Side-chain edits to a minibinder against MraZ

A phenylalanine on a target helix, flanked by leucine, valine and methionine side chains, is the most distinctive feature of this site. The target is the transcriptional regulator MraZ from Bdellovibrionales, possibly a single domain of it, and the binder is a three-helix protein of 64 residues. Every structure and outcome here is a model prediction, not an experimental result.

Target sequence: MFRGRFQQKSDSKGRVSLPPAYRQSFSEGQTSLVITNSQYQGKRCLDVYTLDQWEKLERRVAKMPALKTEVQAFQRFYLSGGQVINIDGNSRFLIPAALRKYADLGDELVLVGMGHKFEVWPQGVWDLLCDDLAGDFESILSSVAALEHGED

Starting design: SKELKMSREEAIEAFREMKEAAENGDPDKVLEIWAMARENGLESEAFMEYSAKLLAEALLRAPD

Predicted structure:
Amino acid sequence: MFRGRFQQKSDSKGRVSLPPAYRQSFSEGQTSLVITNSQYQGKRCLDVYTLDQWEKLERRVAKMPALKTEVQAFQRFYLSGGQVINIDGNSRFLIPAALRKYADLGDELVLVGMGHKFEVWPQGVWDLLCDDLAGDFESILSSVAALEHGED
Amino acid sequence: SKELKMSREEAIEAFREMKEAAENGDPDKVLEIWAMARENGLESEAFMEYSAKLLAEALLRAPD
Repeated sequence: MFRGRFQQKSDSKGRVSLPPAYRQSFSEGQTSLVITNSQYQGKRCLDVYTLDQWEKLERRVAKMPALKTEVQAFQRFYLSGGQVINIDGNSRFLIPAALRKYADLGDELVLVGMGHKFEVWPQGVWDLLCDDLAGDFESILSSVAALEHGED
Repeated sequence: SKELKMSREEAIEAFREMKEAAENGDPDKVLEIWAMARENGLESEAFMEYSAKLLAEALLRAPD
């Protein structure tokens, strides 16, 4: 299980150190991660899984009704964004450039353990999100719902 | 702008119910709520990606 919240700084190539605490989430001999695009409360982040957990996710969604619009949306928007990366000999991983652009990542990052996965956030976005957590969950979802109703 | 056929309060409740279903490891319930909301006009990128994230959580929490 991915546990804990870690402030990290990426290097000039976009590599980020994996927190030592996160190594416990890997199966023996596994060094692969899968990164995909994600959002929380209208703010973009990245979701990161071990390859084992990603494959479990793929197997389980494959048992769902393949023609259902929502299953296809999940495959098209979430699974298709997944990119396999490897942790290097210095326990670092490179976030692909397209995903760094998607989430508007700078060099200051926060890694957030979420159990089966961890999230990658720009530090500034995470700080704003933490300030808003004192607000109620419904207020934040109302902001997303208001985008669906237009500009009223 | 998309035609939305549910109130703001109904959309909030759908999000709450979907999150609860995901926490309970119930991917079929997540899909049911997602489909209902989408059929009623919730189709923004933010909604779609949040729903996908919740489905992934439900799938990994679901019993073997």

That phenylalanine is the target's Phe74. Edited residues always belong to the binder, and the partners they contact belong to the target. Each variant is built on and compared with the running best, initially the starting design.

1. K19F/L59D. Lys19 in helix 1 has no stable partner, while Leu59 in helix 3 nestles among the target's Leu57, Arg60, Val61, Met64 and Phe74. The prediction is a much worse binder. The variant cannot be placed reliably, but burying a carboxylate in this nonpolar pocket is a plausible cause.

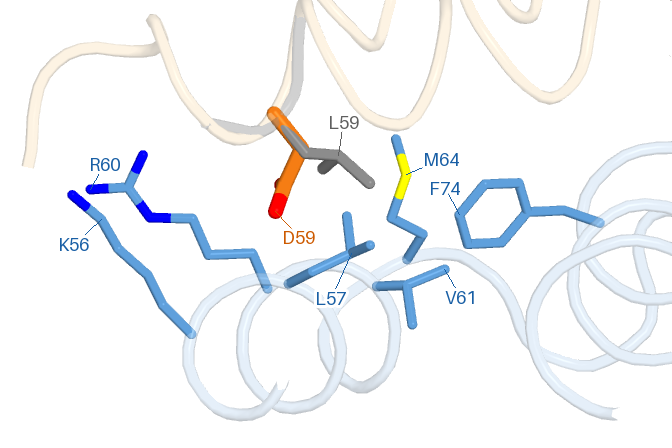
L59D, with the variant laid onto the earlier design's pose, near the target's Leu57, Val61, Met64 and Phe74 (old side chain gray, new orange, target residues blue). Here and below, any dashes link polar atoms that lie close in one sampled model; the text follows the consensus of the predictions, so the two can differ.

2. E45A/E49D. In helix 3, Glu45 forms a salt bridge with the target's Arg44, and Glu49 touches Gln39 and hydrogen-bonds to Tyr102. The variant shows a predicted affinity loss. Ala45 finds no partner and Asp49 keeps only Gln39, suggesting that shorter side chains cannot span these polar contacts.

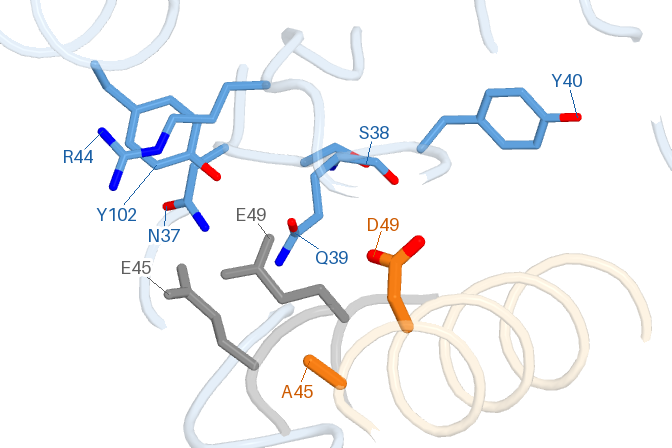
E45A/E49D with the target's Gln39, Arg44 and Tyr102.

3. L31Y/F47R. Leu31 in helix 2 meets the target's Met64, Lys68, Glu70 and Val71; Phe47 in helix 3 has no regular partner. With these edits applied, binding is presumably much reduced. Tyr31 loses Glu70 and Val71, perhaps through excess bulk. Arg47 pairs with the target's Glu148, but the binder's Glu43 and Ser44 lose their backbone hydrogen bonds to it.

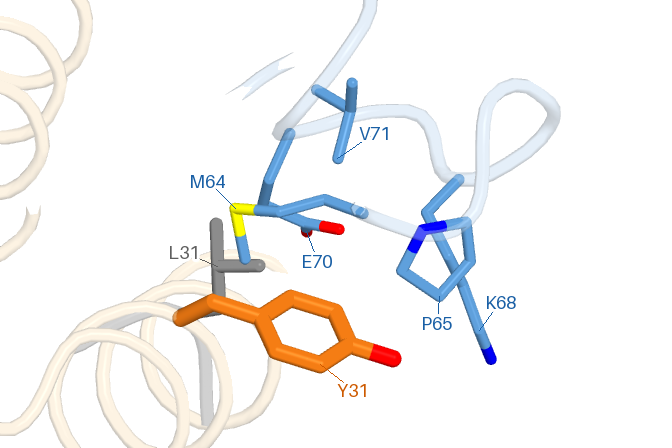
L31Y with the target's Met64, Lys68, Glu70 and Val71.

4. S7T/L55F. Ser7, in the N-terminal loop, makes no lasting contact, and Leu55 in helix 3 touches the target's Phe74. Predicted affinity improves, and this variant becomes the running best. Thr7 only grazes His149, whereas Phe55 reaches Val61 and Met64 as well as Phe74. Fuller occupation of the pocket is the likelier explanation, though neither edit is tested alone.

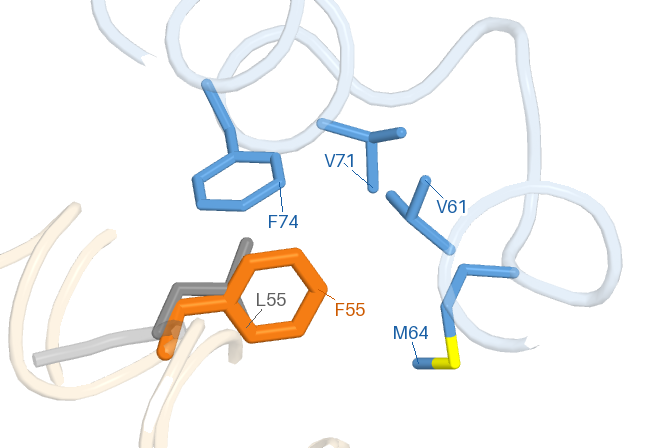
L55F with the target's Val61, Met64 and Phe74.

5. R16I/R38L. Arg16 in helix 1 lacks a consistent partner; Arg38 in helix 2 rests against the target's Thr69 and forms a salt bridge with Glu70. The pair probably impairs binding severely. Ile16 just brushes Ile140, and Leu38 lies against Glu70 without offsetting its charge, which may account for the loss.

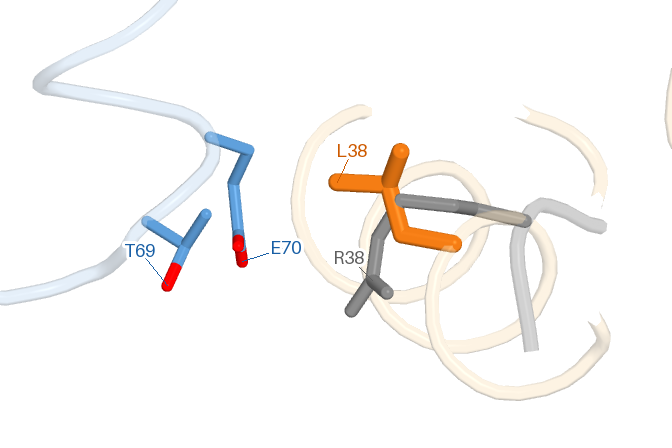
R38L with the target's Thr69 and Glu70.

6. E3R/L59Y. Glu3, near the N-terminus, has no settled contact, and Leu59 occupies the pocket by the target's Phe74. A much worse binder is predicted. No dependable pose emerges, so the cause is uncertain; tyrosine may be too large and polar for the space leucine fills.

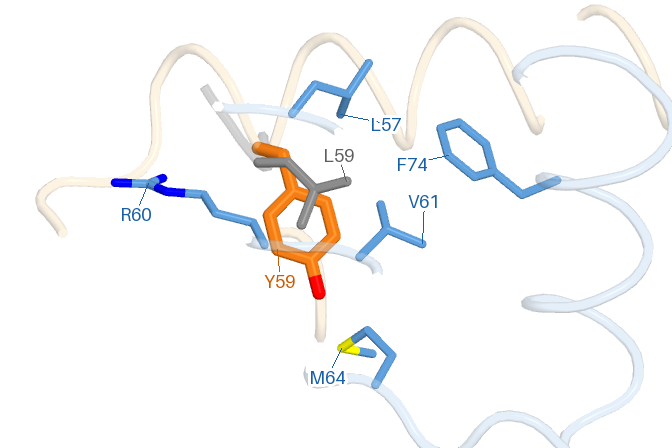
L59Y with the target's Leu57, Val61, Met64 and Phe74.

7. E3P/R61N. Glu3 is unengaged, and Arg61, at the end of helix 3, only skims the target's Arg60 and His116. Predicted affinity is about level, and the running best stands. Pro3 also has no partner, while Asn61 hydrogen-bonds to His116, a peripheral bond that seems to add little.

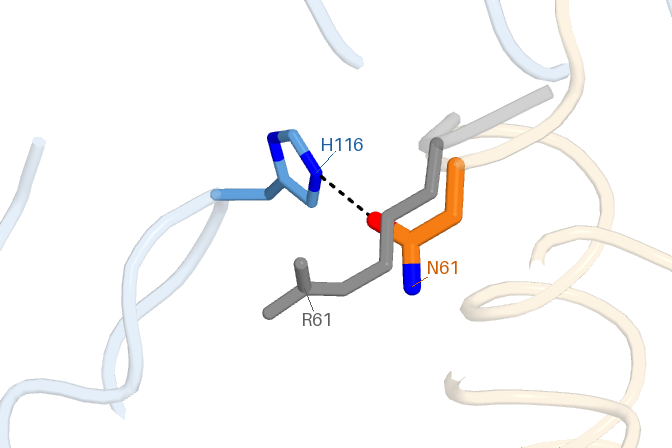
R61N with the target's His116.

8. A35H/F55N. Ala35 in helix 2 touches the target's Glu70, and Phe55 spans Val61, Met64 and Phe74. With both edits applied, binding is presumably reduced. His35 gains a hydrogen bond to Glu70, but Asn55 retains only Phe74. The small polar amide probably leaves the pocket underfilled.

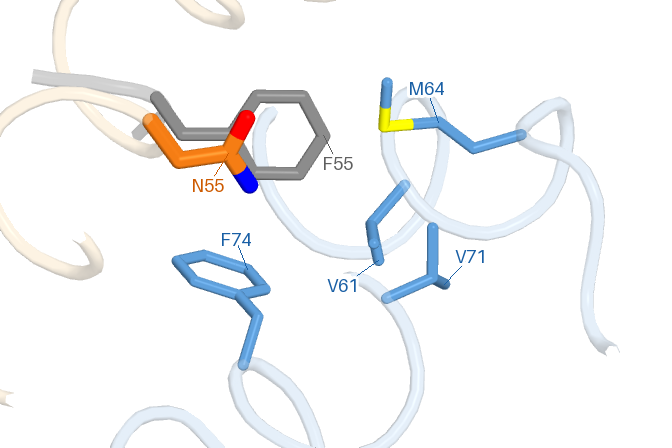
F55N with the target's Val61, Met64 and Phe74.

9. F15L/A52I. Phe15 in helix 1 contacts the target's Ile140, and Ala52 in helix 3 contacts Tyr78. Predicted affinity rises, making this the running best. Leu15 adds Phe137 and Ile52 adds Phe74, while the binder's Arg16 and Tyr50 also reach Phe137. Better nonpolar packing apparently outweighs lost salt bridges to the target's Arg44 and Asp47; either edit may be responsible.

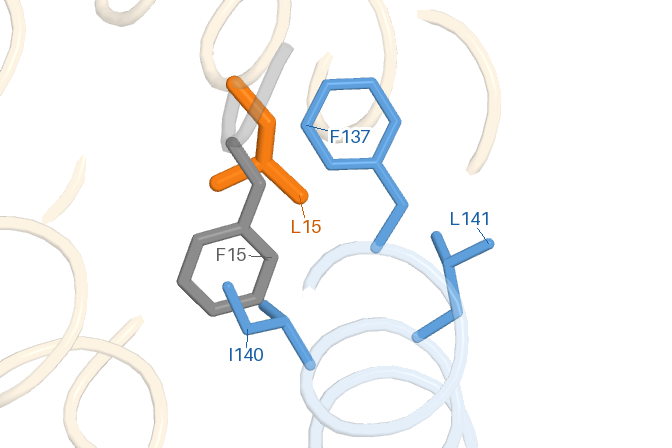
F15L with the target's Phe137, Ile140 and Leu141.

10. A46V/R61N. Ala46, early in helix 3, lightly touches the target's Ile140 and Ser143, and Arg61 grazes the target's Arg60. These edits probably improve binding, and both enter the running best. Val46 sits firmly against Ile140 and Ser143, and Asn61 again bonds to His116. Since R61N appeared neutral in variant 7, valine filling a small gap is the likelier cause, although the backgrounds differ.

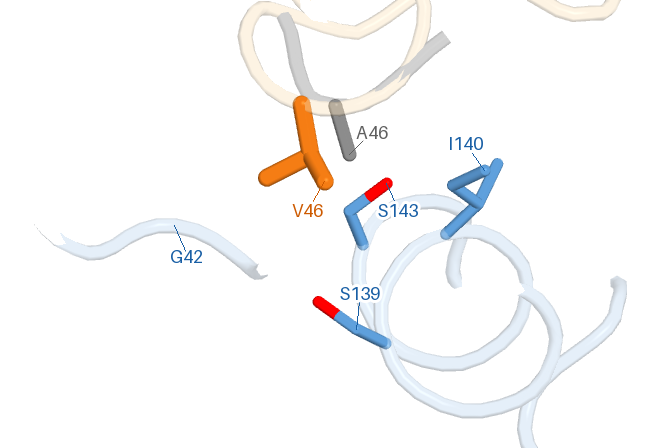
A46V with the target's Ile140 and Ser143.

11. W34F/E45S. Trp34 in helix 2 covers the target's Glu70 and Ala73, and Glu45 now hydrogen-bonds to Gln39. The result is a much worse binder by prediction. Phe34 loses Ala73, Ser45 has no partner, and the binder's Met48 leaves Phe77. Both replacements may simply lack reach.

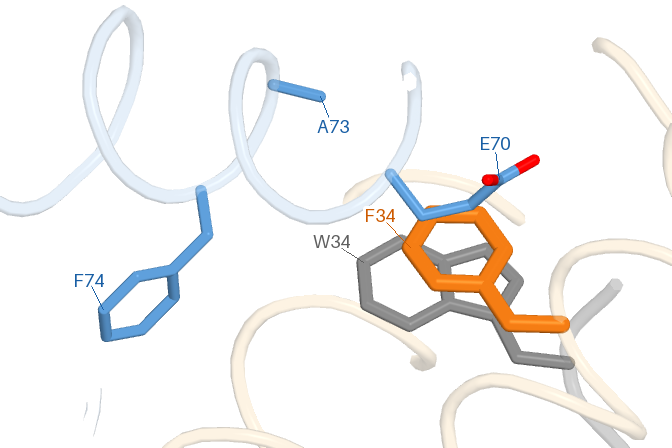
W34F with the target's Glu70, Ala73 and Phe74.

12. F47I/K53L. Phe47 now lies against the target's Ile140. Lys53 in helix 3 hydrogen-bonds to Ser38 and the Gln39 backbone and forms a salt bridge with Glu119, despite the like charge of nearby Lys117. Predicted affinity falls. Ile47 keeps Ile140, whereas Leu53 trades the whole polar network for contact with Tyr78, probably the costlier change.

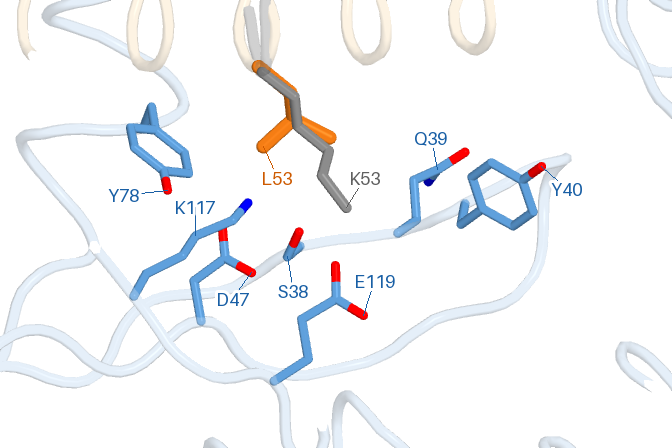
K53L with the target's Ser38, Gln39, Tyr78 and Glu119.

13. E45D/L60S. Glu45 bonds to the target's Gln39, and Leu60 in helix 3 fits among the target's Tyr49, Lys56, Leu57 and His116. With this pair applied, binding is presumably far weaker. Asp45 loses its partner, and Ser60 keeps only His116 of that group, along with backbone hydrogen bonds. Serine likely leaves this second pocket largely empty.

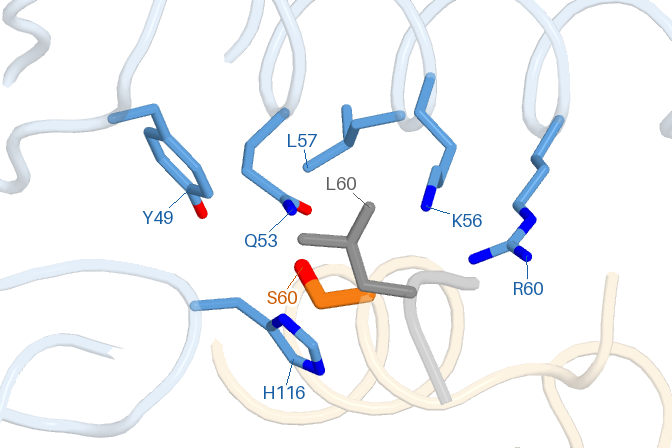
L60S with the target's Tyr49, Lys56, Leu57 and His116.

14. S44T/L60Y. Ser44, in the loop before helix 3, hydrogen-bonds to the target's Ser143, and Leu60 fills the pocket by Tyr49. Predicted affinity drops far below the running best. Thr44 keeps its bond and adds Leu147, but Tyr60 exchanges Tyr49 and Leu57 for Gln53. The ring seems unable to sit where leucine does.

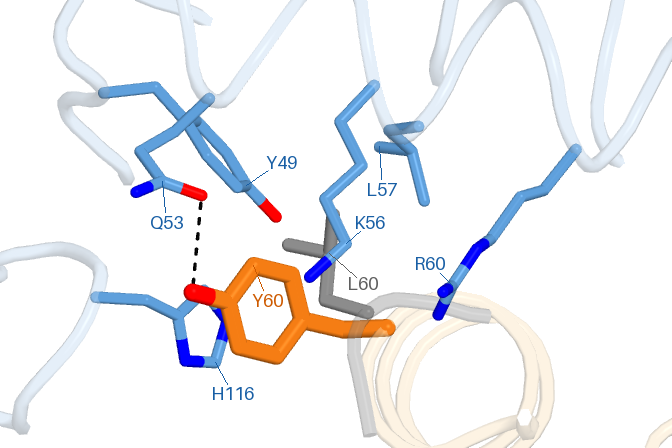
L60Y with the target's Tyr49, Gln53, Leu57 and His116.

15. R8T/I52M. Arg8 in helix 1 lies along the target's Leu141 and hydrogen-bonds to the Leu147 backbone; Ile52 touches Phe74 and Tyr78. The edits probably impair binding. Thr8 has no partner, the binder's Leu4 loses Ala146 and Leu147, and Met52 swaps Tyr78 for Phe77. A looser hold on the target's C-terminal region may contribute.

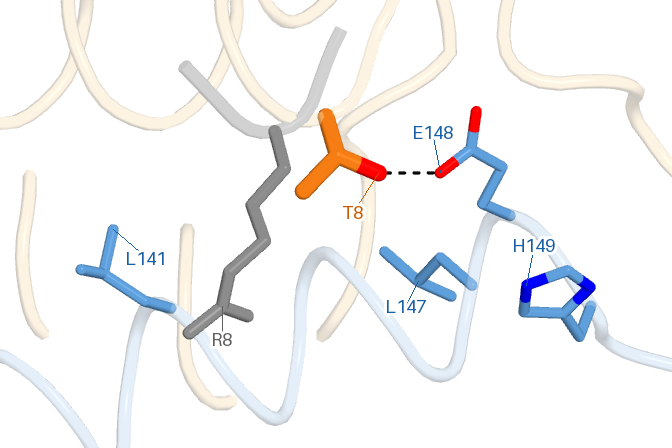
R8T with the target's Leu141 and Leu147.

16. W34Y/L60F. Trp34 contacts the target's Glu70 and Ala73, and Leu60 contacts Tyr49, Lys56, Leu57 and His116. The prediction is a far worse binder. Without a trustworthy pose the contacts offer no explanation, but the result echoes variants 11 and 14, which also place a single ring at position 34 or 60.

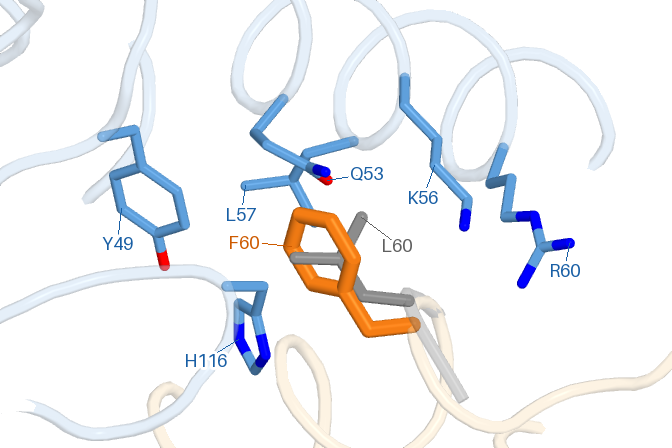
L60F with the target's Tyr49, Lys56, Leu57 and His116.

17. L42E/F55H. Leu42, in the loop after helix 2, touches the target's Val144, and Phe55 meets Val61, Met64 and Phe74. The variant shows a large predicted affinity loss. Glu42 has no partner, and His55, like asparagine before it, keeps only Phe74. Both positions appear to need nonpolar side chains.

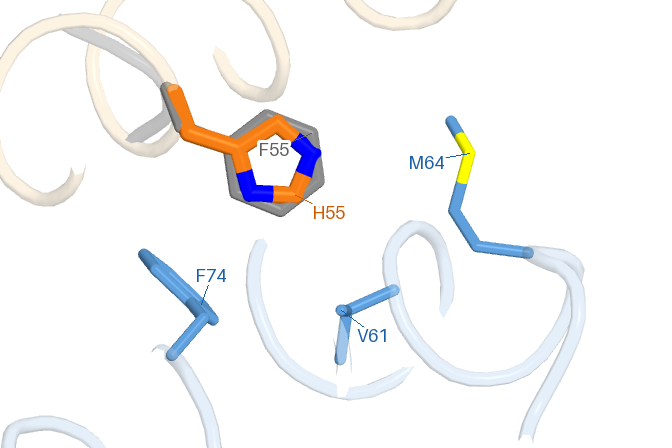
F55H with the target's Val61, Met64 and Phe74.

18. R38V/L60K. Arg38 pairs with the target's Glu70, and Leu60 sits between Tyr49 and Leu57. With these edits applied, binding is presumably greatly reduced. The binder's placement is too uncertain to read contacts, but valine cannot form the salt bridge, and lysine would bring positive charge close to the target's Lys56 and Arg60.

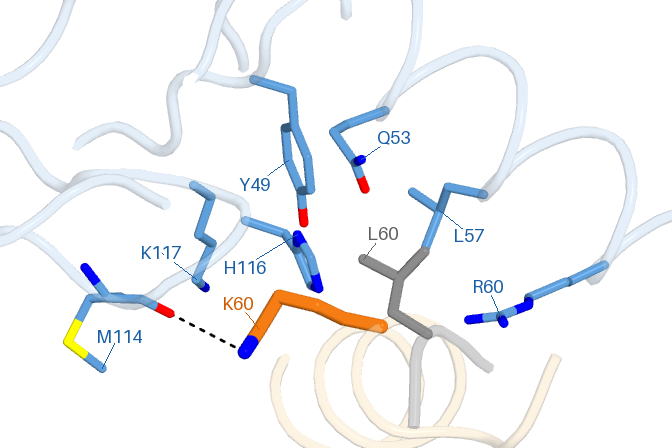
L60K with the target's Tyr49, Leu57, Arg60 and His116.

19. L59K/N61T. Leu59 touches the target's Leu57, Arg60, Val61, Met64 and Phe74, and Asn61 bonds to His116. Predicted affinity is far below that of the running best. Thr61 preserves its hydrogen bond, while Lys59 adds one to the Arg60 backbone but loses Phe74. As with aspartate and tyrosine, a polar group seems ill suited to this pocket.

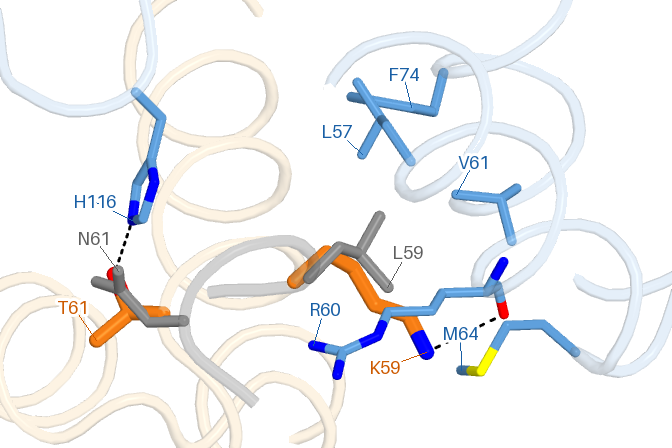
L59K/N61T with the target's Leu57, Arg60, Phe74 and His116.

The overall best is variant 10, which carries S7T/F15L/A46V/A52I/L55F/R61N. It is predicted to bind far better than the starting design, and its interface is modelled with confidence.

Final design: SKELKMTREEAIEALREMKEAAENGDPDKVLEIWAMARENGLESEVFMEYSIKLFAEALLNAPD

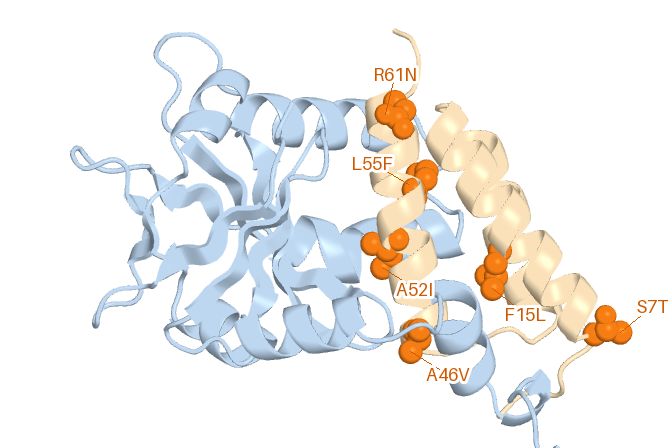
The final complex, with the target pale blue, the binder pale orange and side chains that differ from the start as orange spheres.

The predictions favor a closely fitted nonpolar face on the binder's helix 3, though paired edits leave each position's share uncertain. Ile52, Phe55 and Leu59 surround the target's Phe74, with the last two also covering Val61 and Met64, and Leu60 fills the pocket by the target's Tyr49 and Leu57. A second patch, around the target's Phe137, Ile140 and Val144, suits medium-sized aliphatic residues: the binder's Leu15, Leu42 and Val46. On helix 2, Leu31 and Trp34 fare better than the single rings tried in their place.

Around this core, the predictions favor long polar side chains on the binder: Arg38 for the target's Glu70, Lys53 for Ser38 and Glu119, Glu45 and Glu49 for Gln39, and Arg8 for the Leu147 backbone. They disfavor shortening these or making them nonpolar, putting polar or charged groups at binder positions 42, 55, 59 or 60, and placing aromatic rings at 59 or 60. A new hydrogen bond or salt bridge is not expected to repay the loss of snug hydrophobic packing.